Substitutions in a minibinder directed at the GTPase Era

The surface covered by the binder lay on Era, a bacterial GTPase, where the protein's N-terminal loop met a loop rich in proline and aromatic residues, next to an acidic patch. The binder, a 64-residue miniprotein, faced this surface with one helix and its first two strands.

Target sequence: MLNQPDAAGDQQAAPGFLPGHRSGFVALFGPPNSGKSTLLNALVGAKVAITSPVPQTTRSPLRGILTLPGAQVVFVDTPGLHRPRHKLGEHMVRGARRVLEEVDLALLVLDGSRSPGEEAEAAAEAAGRVRVPLLVALNKRDLATAESLEVWQRWLDERLRPEEVLVTSALRREGLDRLVEALVSRLPEGPPYFSPEDLTDQPLQALVREIIREKAMELTREEVPHAIAVELEEFRKAERGDVTYIRATLHVERPSQKKILVGSGGRVIREIGRRARPEVEAWVGGPVYLDLWVKVSEDWRRKEGFLRRLYPQG

Starting binder sequence: MKWEAEFTGKRLEVTFWVKKEEIDKQLIKNEHLAKYLEREGLNLKKVIITRLDGDNFRLRFIFE

In silico complex, binder last:
Amino acid sequence: MLNQPDAAGDQQAAPGFLPGHRSGFVALFGPPNSGKSTLLNALVGAKVAITSPVPQTTRSPLRGILTLPGAQVVFVDTPGLHRPRHKLGEHMVRGARRVLEEVDLALLVLDGSRSPGEEAEAAAEAAGRVRVPLLVALNKRDLATAESLEVWQRWLDERLRPEEVLVTSALRREGLDRLVEALVSRLPEGPPYFSPEDLTDQPLQALVREIIREKAMELTREEVPHAIAVELEEFRKAERGDVTYIRATLHVERPSQKKILVGSGGRVIREIGRRARPEVEAWVGGPVYLDLWVKVSEDWRRKEGFLRRLYPQG
Amino acid sequence: MKWEAEFTGKRLEVTFWVKKEEIDKQLIKNEHLAKYLEREGLNLKKVIITRLDGDNFRLRFIFE
């Protein structure tokens, strides 16, 4: 609850609601191996498998919220704009398009240790379509040479008009303070749009849910595609560091549909996991233990709150 | 100053001064603000859009 003013003052002095507060939305672009996820996690803080029990806002594809004294930086991921078509692809495209309408800045993350290639061209094209100021992070400075950085600078000058190009190492936490300063200084003034306690990897979780659903639909040959909803029950990093543990429940409406999804001796559900894991690992950026379950959940399509948790309207 | 917040009694008014082309973006951003404040017990009661001059507008969001 926000503080009420006392009798001596009519103005409310809630945290973040003071004049001069800056808040804005930063769209993230970059190839999957540019260190984009590592950089975001370093900026927002640990994203280890601990999700807050605080109710989440339903806006997708929200990646993370950096709350600072006097500022709030909301990072949004745009991988849905370039994904292959899915059964729910129309819904994901509409969500991604709506996110672009609220964006104040774009941040393009590139692997500074590699030569520019087709993935960088695709990422730069996507970043260039957003009509907001553009910043570039040339990441992996710890692996880059002066020559590679000069190649990237020329490459960028020929293709984009970035307001600033920053050199970072997410792994060594180098250049991060400068990057945050560059982002905040370009955000419009405004209130915090999210609670300071909101911490989310919701865009990644939405992608993981869709990947799992896609494989389930492929293997059931559309016998149950309209009946499958995927809920992530756990999404956390194991104590030993590298492995991300993901537990997901596939919801169906009838027991006969559950039998189809599980298959004789569990063969179908295991194959769903086998096909999903490489794609999930690509987005997570590391090894994944994928634990899949099937539950009969009658009338799930009529539960508005349930649908909003799985497929936010944005 | 391009925005302000004012809490008076049981009401919170959040005001934005924007250009015409920024109205839709601010309305979309404020959907997030409304959901955030709703969880804090403040419900959006009224939105007042006032054209000041030319392309300048004032958006007032009244929560209670």
């Amino acid at each position: 609850m926000l503080n009420q003013p006392d009798a001596a003052g009519d103005q409310q002095a809630a945290p973040g609601f003071l004049p001069g507060h800056r808040s804005g939305f930063v769209a993230l672009f970059g190839p999957p191996n540019s260190g984009k996820s590592t950089l975001l996690n370093a900026l927002v803080g640990a994203k280890v498998a601990i999700t807050s029990p605080v109710p989440q806002t339903t806006r997708s594809p929200l990646r993370g919220i950096l709350t600072l004294p006097g500022a709030q930086v909301v990072f949004v991921d745009t991988p849905g704009l370039h994904r292959p078509r899915h059964k729910l692809g129309e819904h994901m495209v509409r969500g991604a398009r709506r996110v672009l309408e609220e964006v104040d800045l774009a941040l393009l993350v590139l692997d500074g240790s590699r030569s520019p290639g087709e993935e960088a061209e695709a990422a730069a094209e996507a970043a260039g379509r957003v009509r907001v100021p553009l910043l570039v992070a040339l990441n992996k400075r710890d692996l880059a040479t002066a020559e590679s950085l000069e190649v990237w600078q020329r490459w960028l000058d020929e293709r984009l008009r970035p307001e600033e190009v920053l050199v970072t190492s997410a792994l060594r936490r180098e250049g991060l303070d400068r990057l945050v300063e560059a982002l905040v200084s370009r955000l419009p003034e405004g209130p915090p749009y999210f609670s300071p306690e909101d911490l989310t990897d919701q865009p990644l979780q939405a992608l993981v849910r869709e990947i799992i659903r896609e494989k389930a639909m492929e293997l059931t040959r559309e016998e149950v595609p309209h009946a499958i909803a995927v809920e992530l029950e756990e999404f956390r990093k194991a104590e030993r560091g590298d492995v991300t543990y993901i537990r997901a429940t596939l919801h169906v409406e009838r027991p006969s549909q559950k039998k189809i999804l599980v298959g004789s001796g569990g063969r179908v559900i295991r194959e769903i996991g086998r096909r999903a894991r490489p794609e999930v690992e690509a987005w997570v950026g590391g090894p994944v233990y994928l634990d899949l379950w099937v539950k009969v959940s009658e009338d799930w399509r009529r539960k508005e709150g349930f649908l909003r948790r799985l497929y936010p309207q944005g | 100053m391009k925005w302000e917040a004012e809490f008076t009694g049981k009401r919170l008014e959040v005001t934005f001064w924007v250009k015409k082309e920024e109205i839709d973006k601010q309305l979309i951003k404020n959907e997030h603000l409304a959901k955030y404040l709703e969880r804090e017990g403040l419900n959006l009661k009224k939105v007042i859009i006032t054209r000041l001059d030319g392309d300048n507008f004032r958006l007032r969001f009244i929560f209670e």

All structures, and all judgments of whether binding rose, fell or held, were computed rather than measured. Each candidate was built on the best design so far, called the incumbent, and compared with it.

H32→Y was predicted to be neutral for binding, relative to the starting design. On the binder's helix, the histidine had rested against target F25, R59 and F194 and hydrogen-bonded to target E102. Tyrosine kept only the aromatic contacts, and binder E31 lost its salt bridge to target R98. The larger ring may have offset these losses. The substitution was not retained.

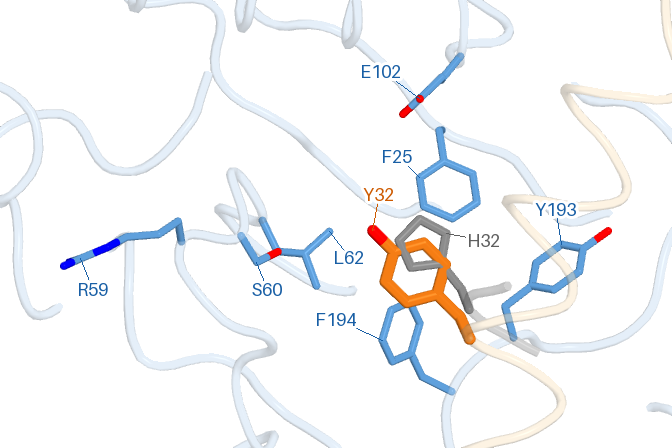
H32→Y, with the old side chain in gray, the new one in orange and target residues, including F25, E102 and F194, in blue. In every panel, a dashed line is a polar contact in that particular model; the text follows the consensus of the predictions, so the two can differ.

The variant with K10→N and I28→L was predicted to engage the target about as strongly as the incumbent, which stayed in place. Binder position 10, in a loop, made no lasting contact in either form. On the helix, leucine lay against target E101 and E102 just as its isomer had.

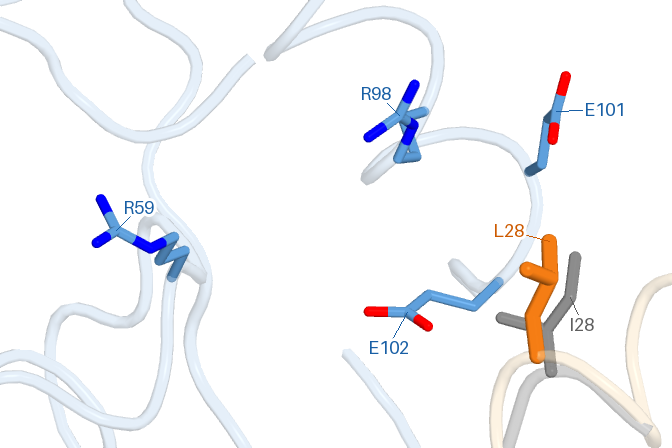
I28→L beside target R59, R98, E101 and E102.

E6→K was expected to improve binding greatly, and this candidate became the incumbent. Neither side chain at this first-strand position held a steady contact with the target. Elsewhere, binder H32 gained contact with target R63, while binder W3 lost a hydrogen bond to the backbone of target H21 and binder I28 lost contact with target E102. The charge reversal may have acted at a distance, but the contacts did not explain so large a gain.

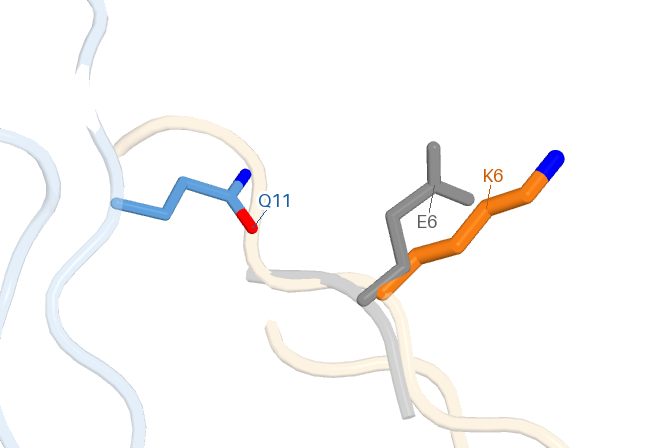
E6→K with target Q11.

Benchmarked against the incumbent, the candidate with F16→Y and E40→L ranked far lower for predicted binding and was discarded. On the second strand, tyrosine still met target P191. On the helix, E40 had touched target L2, whereas leucine found no steady partner. Binder F7, H32 and Y36 also parted from target P5, R63 and F17, respectively. This suggested a looser hold on the N-terminal loop, although neither substitution could be blamed alone.

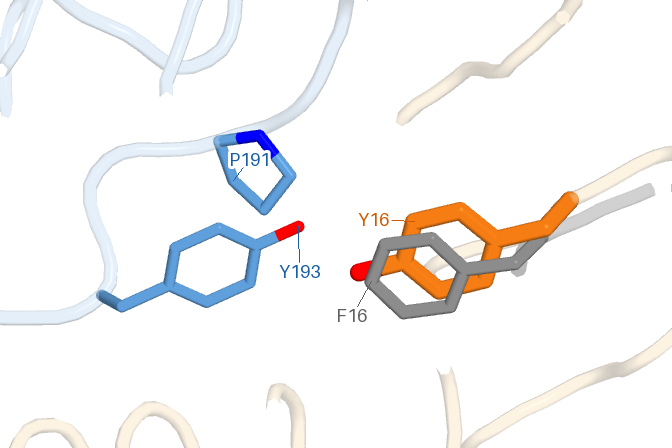
F16→Y beside target P191 and Y193.

Together, F7→W and L12→F were predicted to be beneficial for binding, and both were carried forward. On the first strand, F7 had reached only target P5; tryptophan spread across target N3, Q4 and P5 and hydrogen-bonded to the N3 backbone. On the second strand, phenylalanine settled against target F17, which leucine had only grazed. Larger aromatic groups plausibly filled space along the N-terminal loop, but their contributions were not separated.

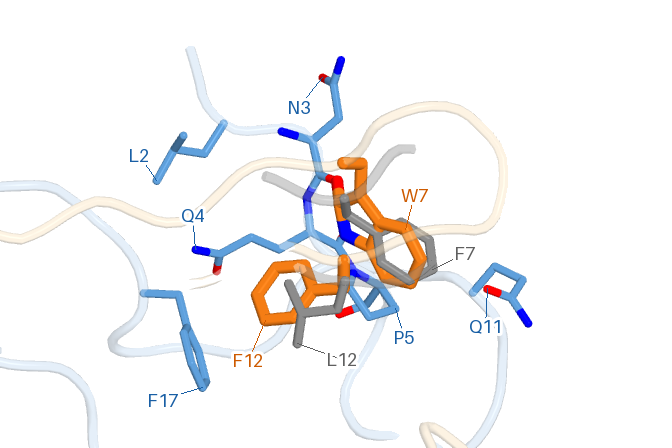
F7→W and L12→F with target N3, Q4, P5 and F17.

The N30→D variant was modelled as engaging the target far less strongly than the incumbent and was set aside. Both side chains at this helix position merely brushed target Y193, and the only contact lost was between binder H32 and target R63. Added negative charge on a helix facing acidic residues may have been unfavorable, but the contacts hardly accounted for the size of the drop.

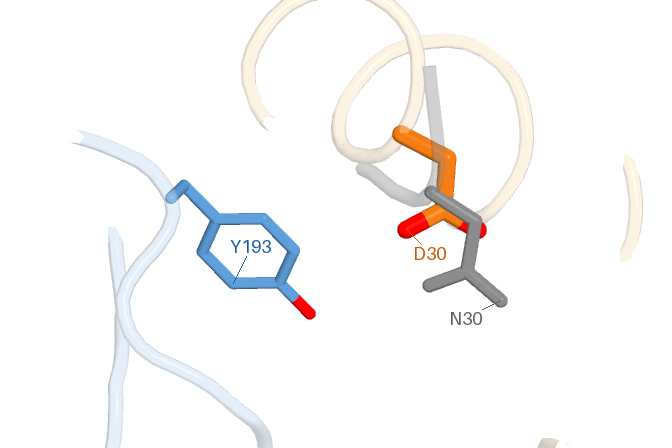
N30→D near target Y193.

K25→Y combined with I28→N was expected to weaken binding sharply, and the pair was not kept. The lysine had formed a salt bridge with target D104 and a hydrogen bond to the backbone of target V103. Tyrosine hydrogen-bonded to the same patch but carried no charge, while asparagine gave up the packing against target E101. Further along the helix, binder K29 lost its salt bridge to target D104, and binder H32 its hydrogen bond to target E102. Poorer charge pairing was thus a plausible cause.

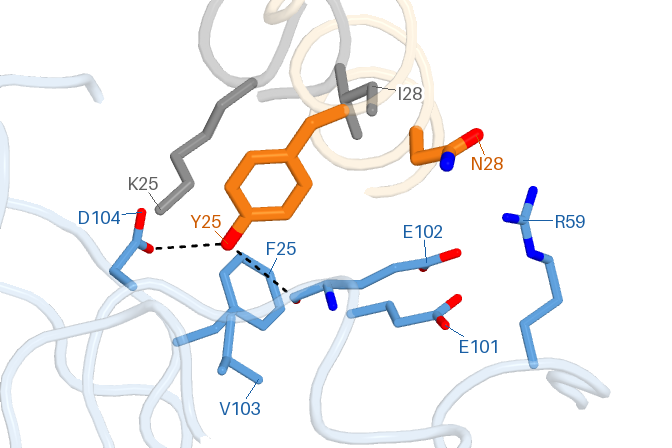
K25→Y and I28→N beside target E101, E102, V103 and D104.

Set against the incumbent, the candidate with W3→F and H32→L ranked lower for predicted binding and was dropped. On the first strand, phenylalanine kept most of the tryptophan's partners, exchanging target L18 for H21. Leucine still touched target F25 and F194, but lacked the histidine's contacts with target R63 and Y193 and could not hydrogen-bond to E102. Either the smaller ring or the missing polar group could have been responsible.

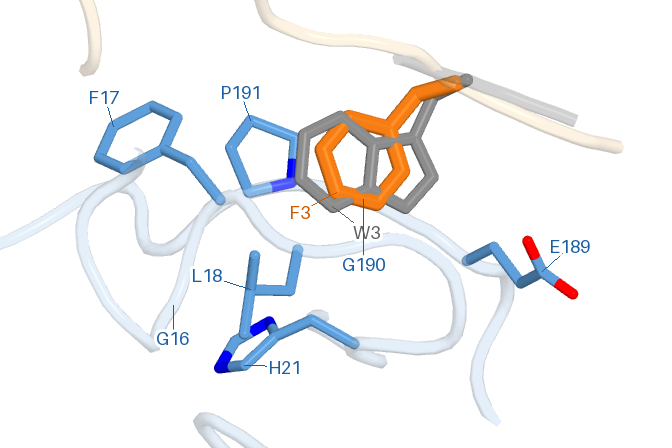
W3→F among target F17, L18, H21 and P191, with the old binder laid onto the new pose.

K29→R with H32→I was predicted to be strongly detrimental to binding, so the incumbent stood. Arginine preserved the lysine's salt bridge to target D104 and its packing against target F25 and Y193. Isoleucine retained the aromatic neighbors but lost target R63 and the hydrogen bond to target E102. Binder W7 and K25 also lost hydrogen bonds to the target backbone. A β-branched residue may have suited the helix poorly, though a cost from the bulkier arginine could not be excluded.

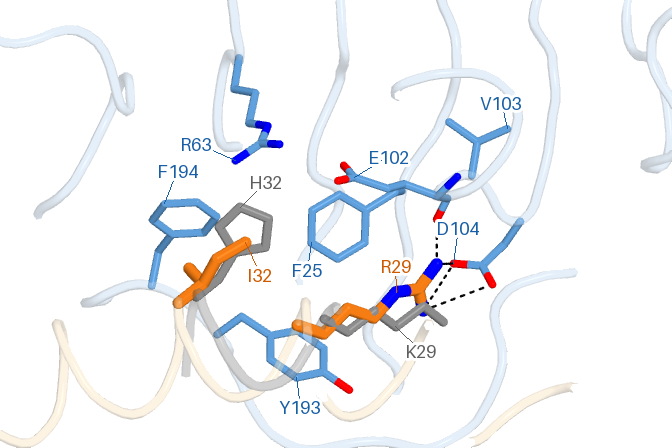
K29→R and H32→I with target F25, R63, E102, D104 and Y193.

The variant carrying Q26→V and K29→D was predicted to engage the target far more weakly than the incumbent and was rejected. On the incumbent's helix, Q26 hydrogen-bonded to target Y193 and K29 paired with target D104. The variant could not be placed reliably on the target, so its contacts were unknown. Chemically, a valine side chain could not supply that hydrogen bond, and aspartate would presumably repel D104.

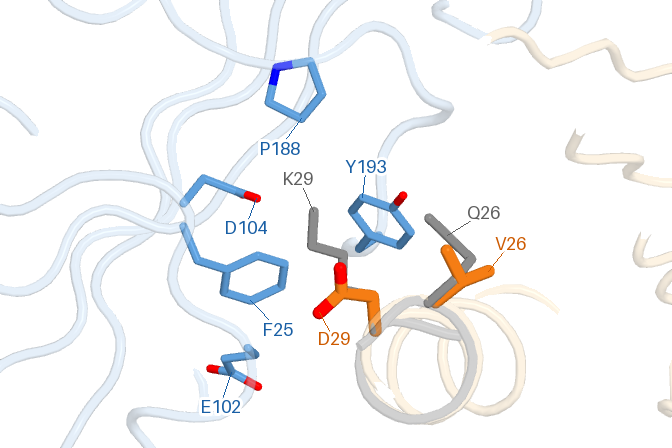
K29→D and Q26→V near target F25, D104 and Y193, with the variant laid onto the earlier design's pose.

K20→E was expected to improve binding and was adopted. This position, early in the binder's helix, had no persistent target contact before or after, leaving the gain unexplained by the interface. Glutamate near a helix's N-terminal end often stabilizes it, which was one possible reason.

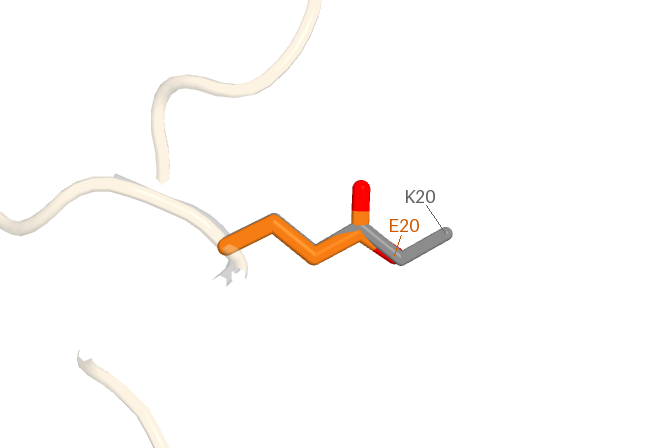
K20→E, with no target residue close enough to be drawn.

Compared with the incumbent, the candidate with K29→Y and N30→S ranked far lower for computed binding and went no further. Tyrosine still lay against target F25 and Y193, but replaced the salt bridge to target D104 with a hydrogen bond. Serine lost the asparagine's marginal contact with Y193, and binder K25 and H32 lost their hydrogen bonds to the acidic patch. The result was consistent with a preference for lysine at binder position 29, without isolating it.

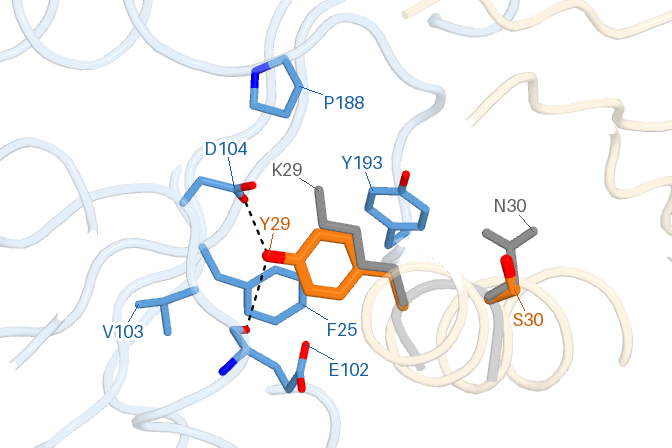
K29→Y and N30→S beside target F25, E102, D104 and Y193.

I28→L together with T50→E was predicted to benefit binding, and both entered the incumbent. Leucine leaned on target E101 as isoleucine had, and binder position 50, on the third strand, had no steady target contact in either form. The contacts offered no explanation. The earlier neutral result for I28→L pointed toward T50→E, but it came with a different partner substitution and background.

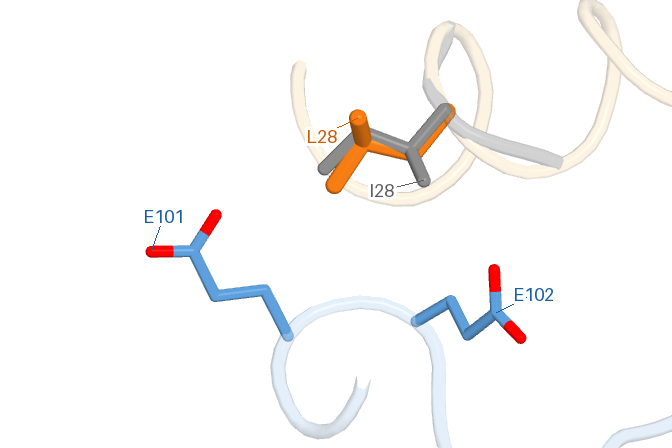
I28→L beside target E101 and E102.

The variant with W7→Q and F16→M was modelled as engaging the target about as strongly as the incumbent, and was not taken up. Glutamine gave up the tryptophan's packing and hydrogen bond, only skimming target N3, Q11 and Q12, while methionine took over the contact with target P191. Binder K6 now touched target Q11, and binder L33 formed a backbone hydrogen bond with target Y193, which may have compensated.

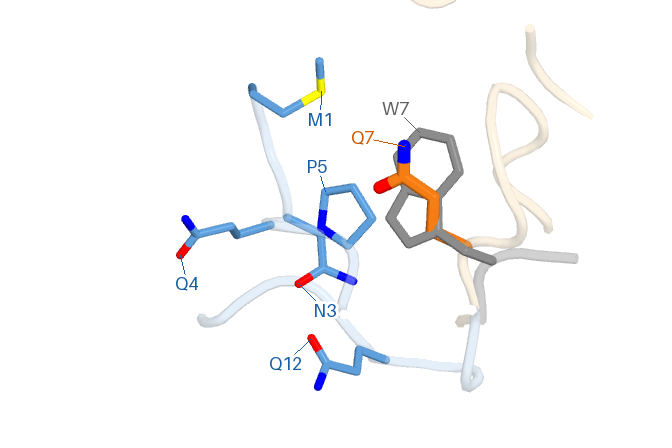
W7→Q with target N3, Q4, P5 and Q12.

L33→K with Y36→Q was expected to weaken binding severely, and neither was retained. Both original helix residues had touched target F17, and the tyrosine had also stretched along target P192 to S195. Lysine instead met target Y193 and hydrogen-bonded to the P192 backbone, while glutamine reached only target F194 and S195. The new polar contact apparently could not repay the lost hydrophobic cover.

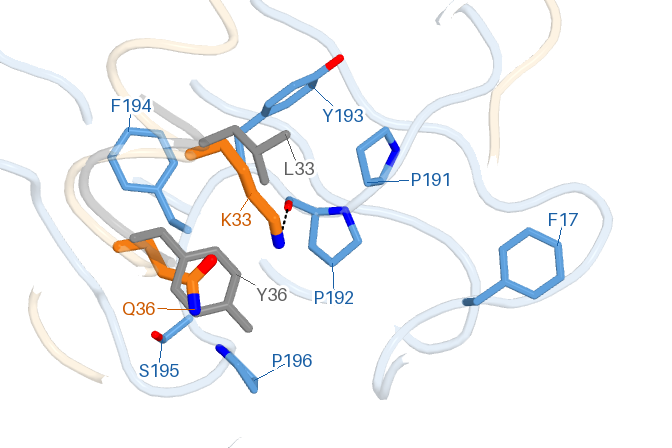
Y36→Q and L33→K with target F17 and the loop from P191 to P196.

Benchmarked against the incumbent, the candidate with W7→M and L28→I ranked about equally for predicted binding and did not replace it. Methionine left target N3, Q4 and P5 for a faint contact with Q12, and isoleucine kept the contact with target E101. This again suggested that the tryptophan was dispensable and that the two isomers at binder position 28 were largely interchangeable.

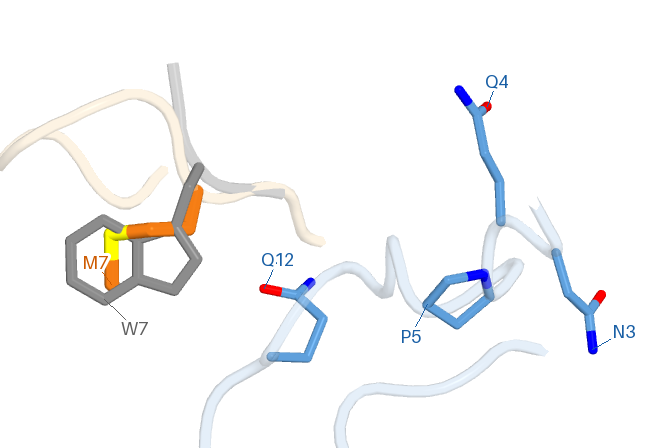
W7→M with target N3, Q4, P5 and Q12.

L28→E was predicted to be detrimental to binding, relative to the incumbent, and was not kept. Leucine had rested against target E101, whereas glutamate brought a like charge close to it. Repulsion probably outweighed the salt bridge that binder K25 gained with target D104.

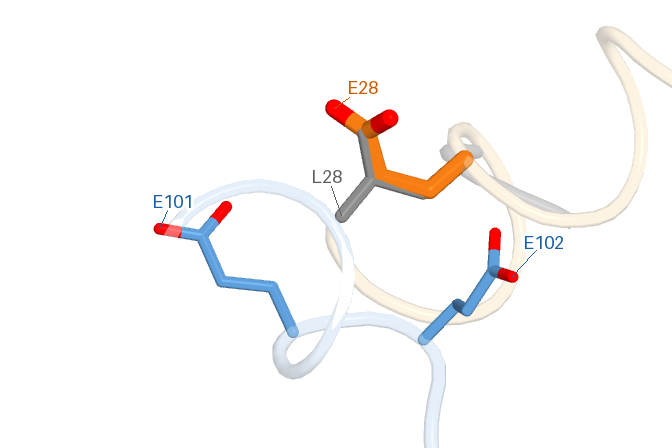
L28→E beside target E101 and E102.

The best design overall carried E6→K, F7→W, L12→F, K20→E, I28→L and T50→E. Its predicted binding was far better than that of the starting design, and its interface was modelled with confidence.

Final binder sequence: MKWEAKWTGKRFEVTFWVKEEEIDKQLLKNEHLAKYLEREGLNLKKVIIERLDGDNFRLRFIFE

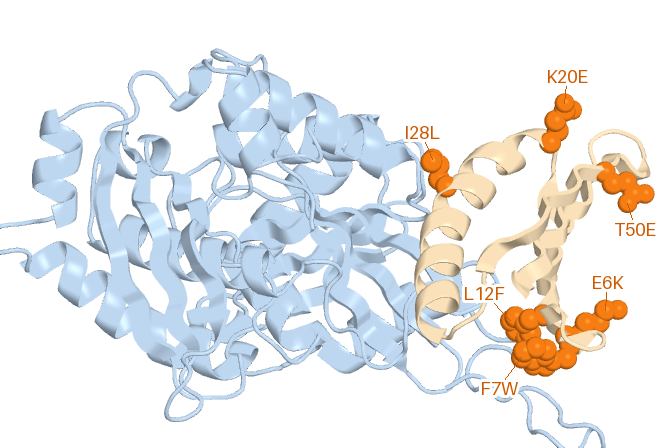
The whole final complex, with the target in pale blue, the binder in pale orange and side chains that differ from the start as orange spheres.

Taken together, the predictions favored a binder helix that matched both the acidic and the aromatic parts of the site. This meant lysines at binder positions 25 and 29 facing target E102 to D104, leucine or isoleucine at 28 against target E101, and leucine at 33 with tyrosine at 36 covering target F17 and the proline-rich loop. Binder position 32 appeared to suit a ring, either histidine or tyrosine, against target F25 and F194. Binder Q26 and R39 added polar links to target Y193 and D198, although R39 was never varied. On the strands, binder W3, F12 and F16 covered target F17 and P191, while position 7 tolerated varied side chains and position 16 accepted methionine. Lysine at 6 and glutamate at 20 were also favored despite lacking steady contacts.

The predictions disfavored acidic side chains at binder positions 28 and 30. On the less certain evidence of paired substitutions, they also argued against replacing K25 or K29, placing an aliphatic residue at 32, putting lysine and glutamine at 33 and 36, or combining tyrosine at 16 with leucine at 40.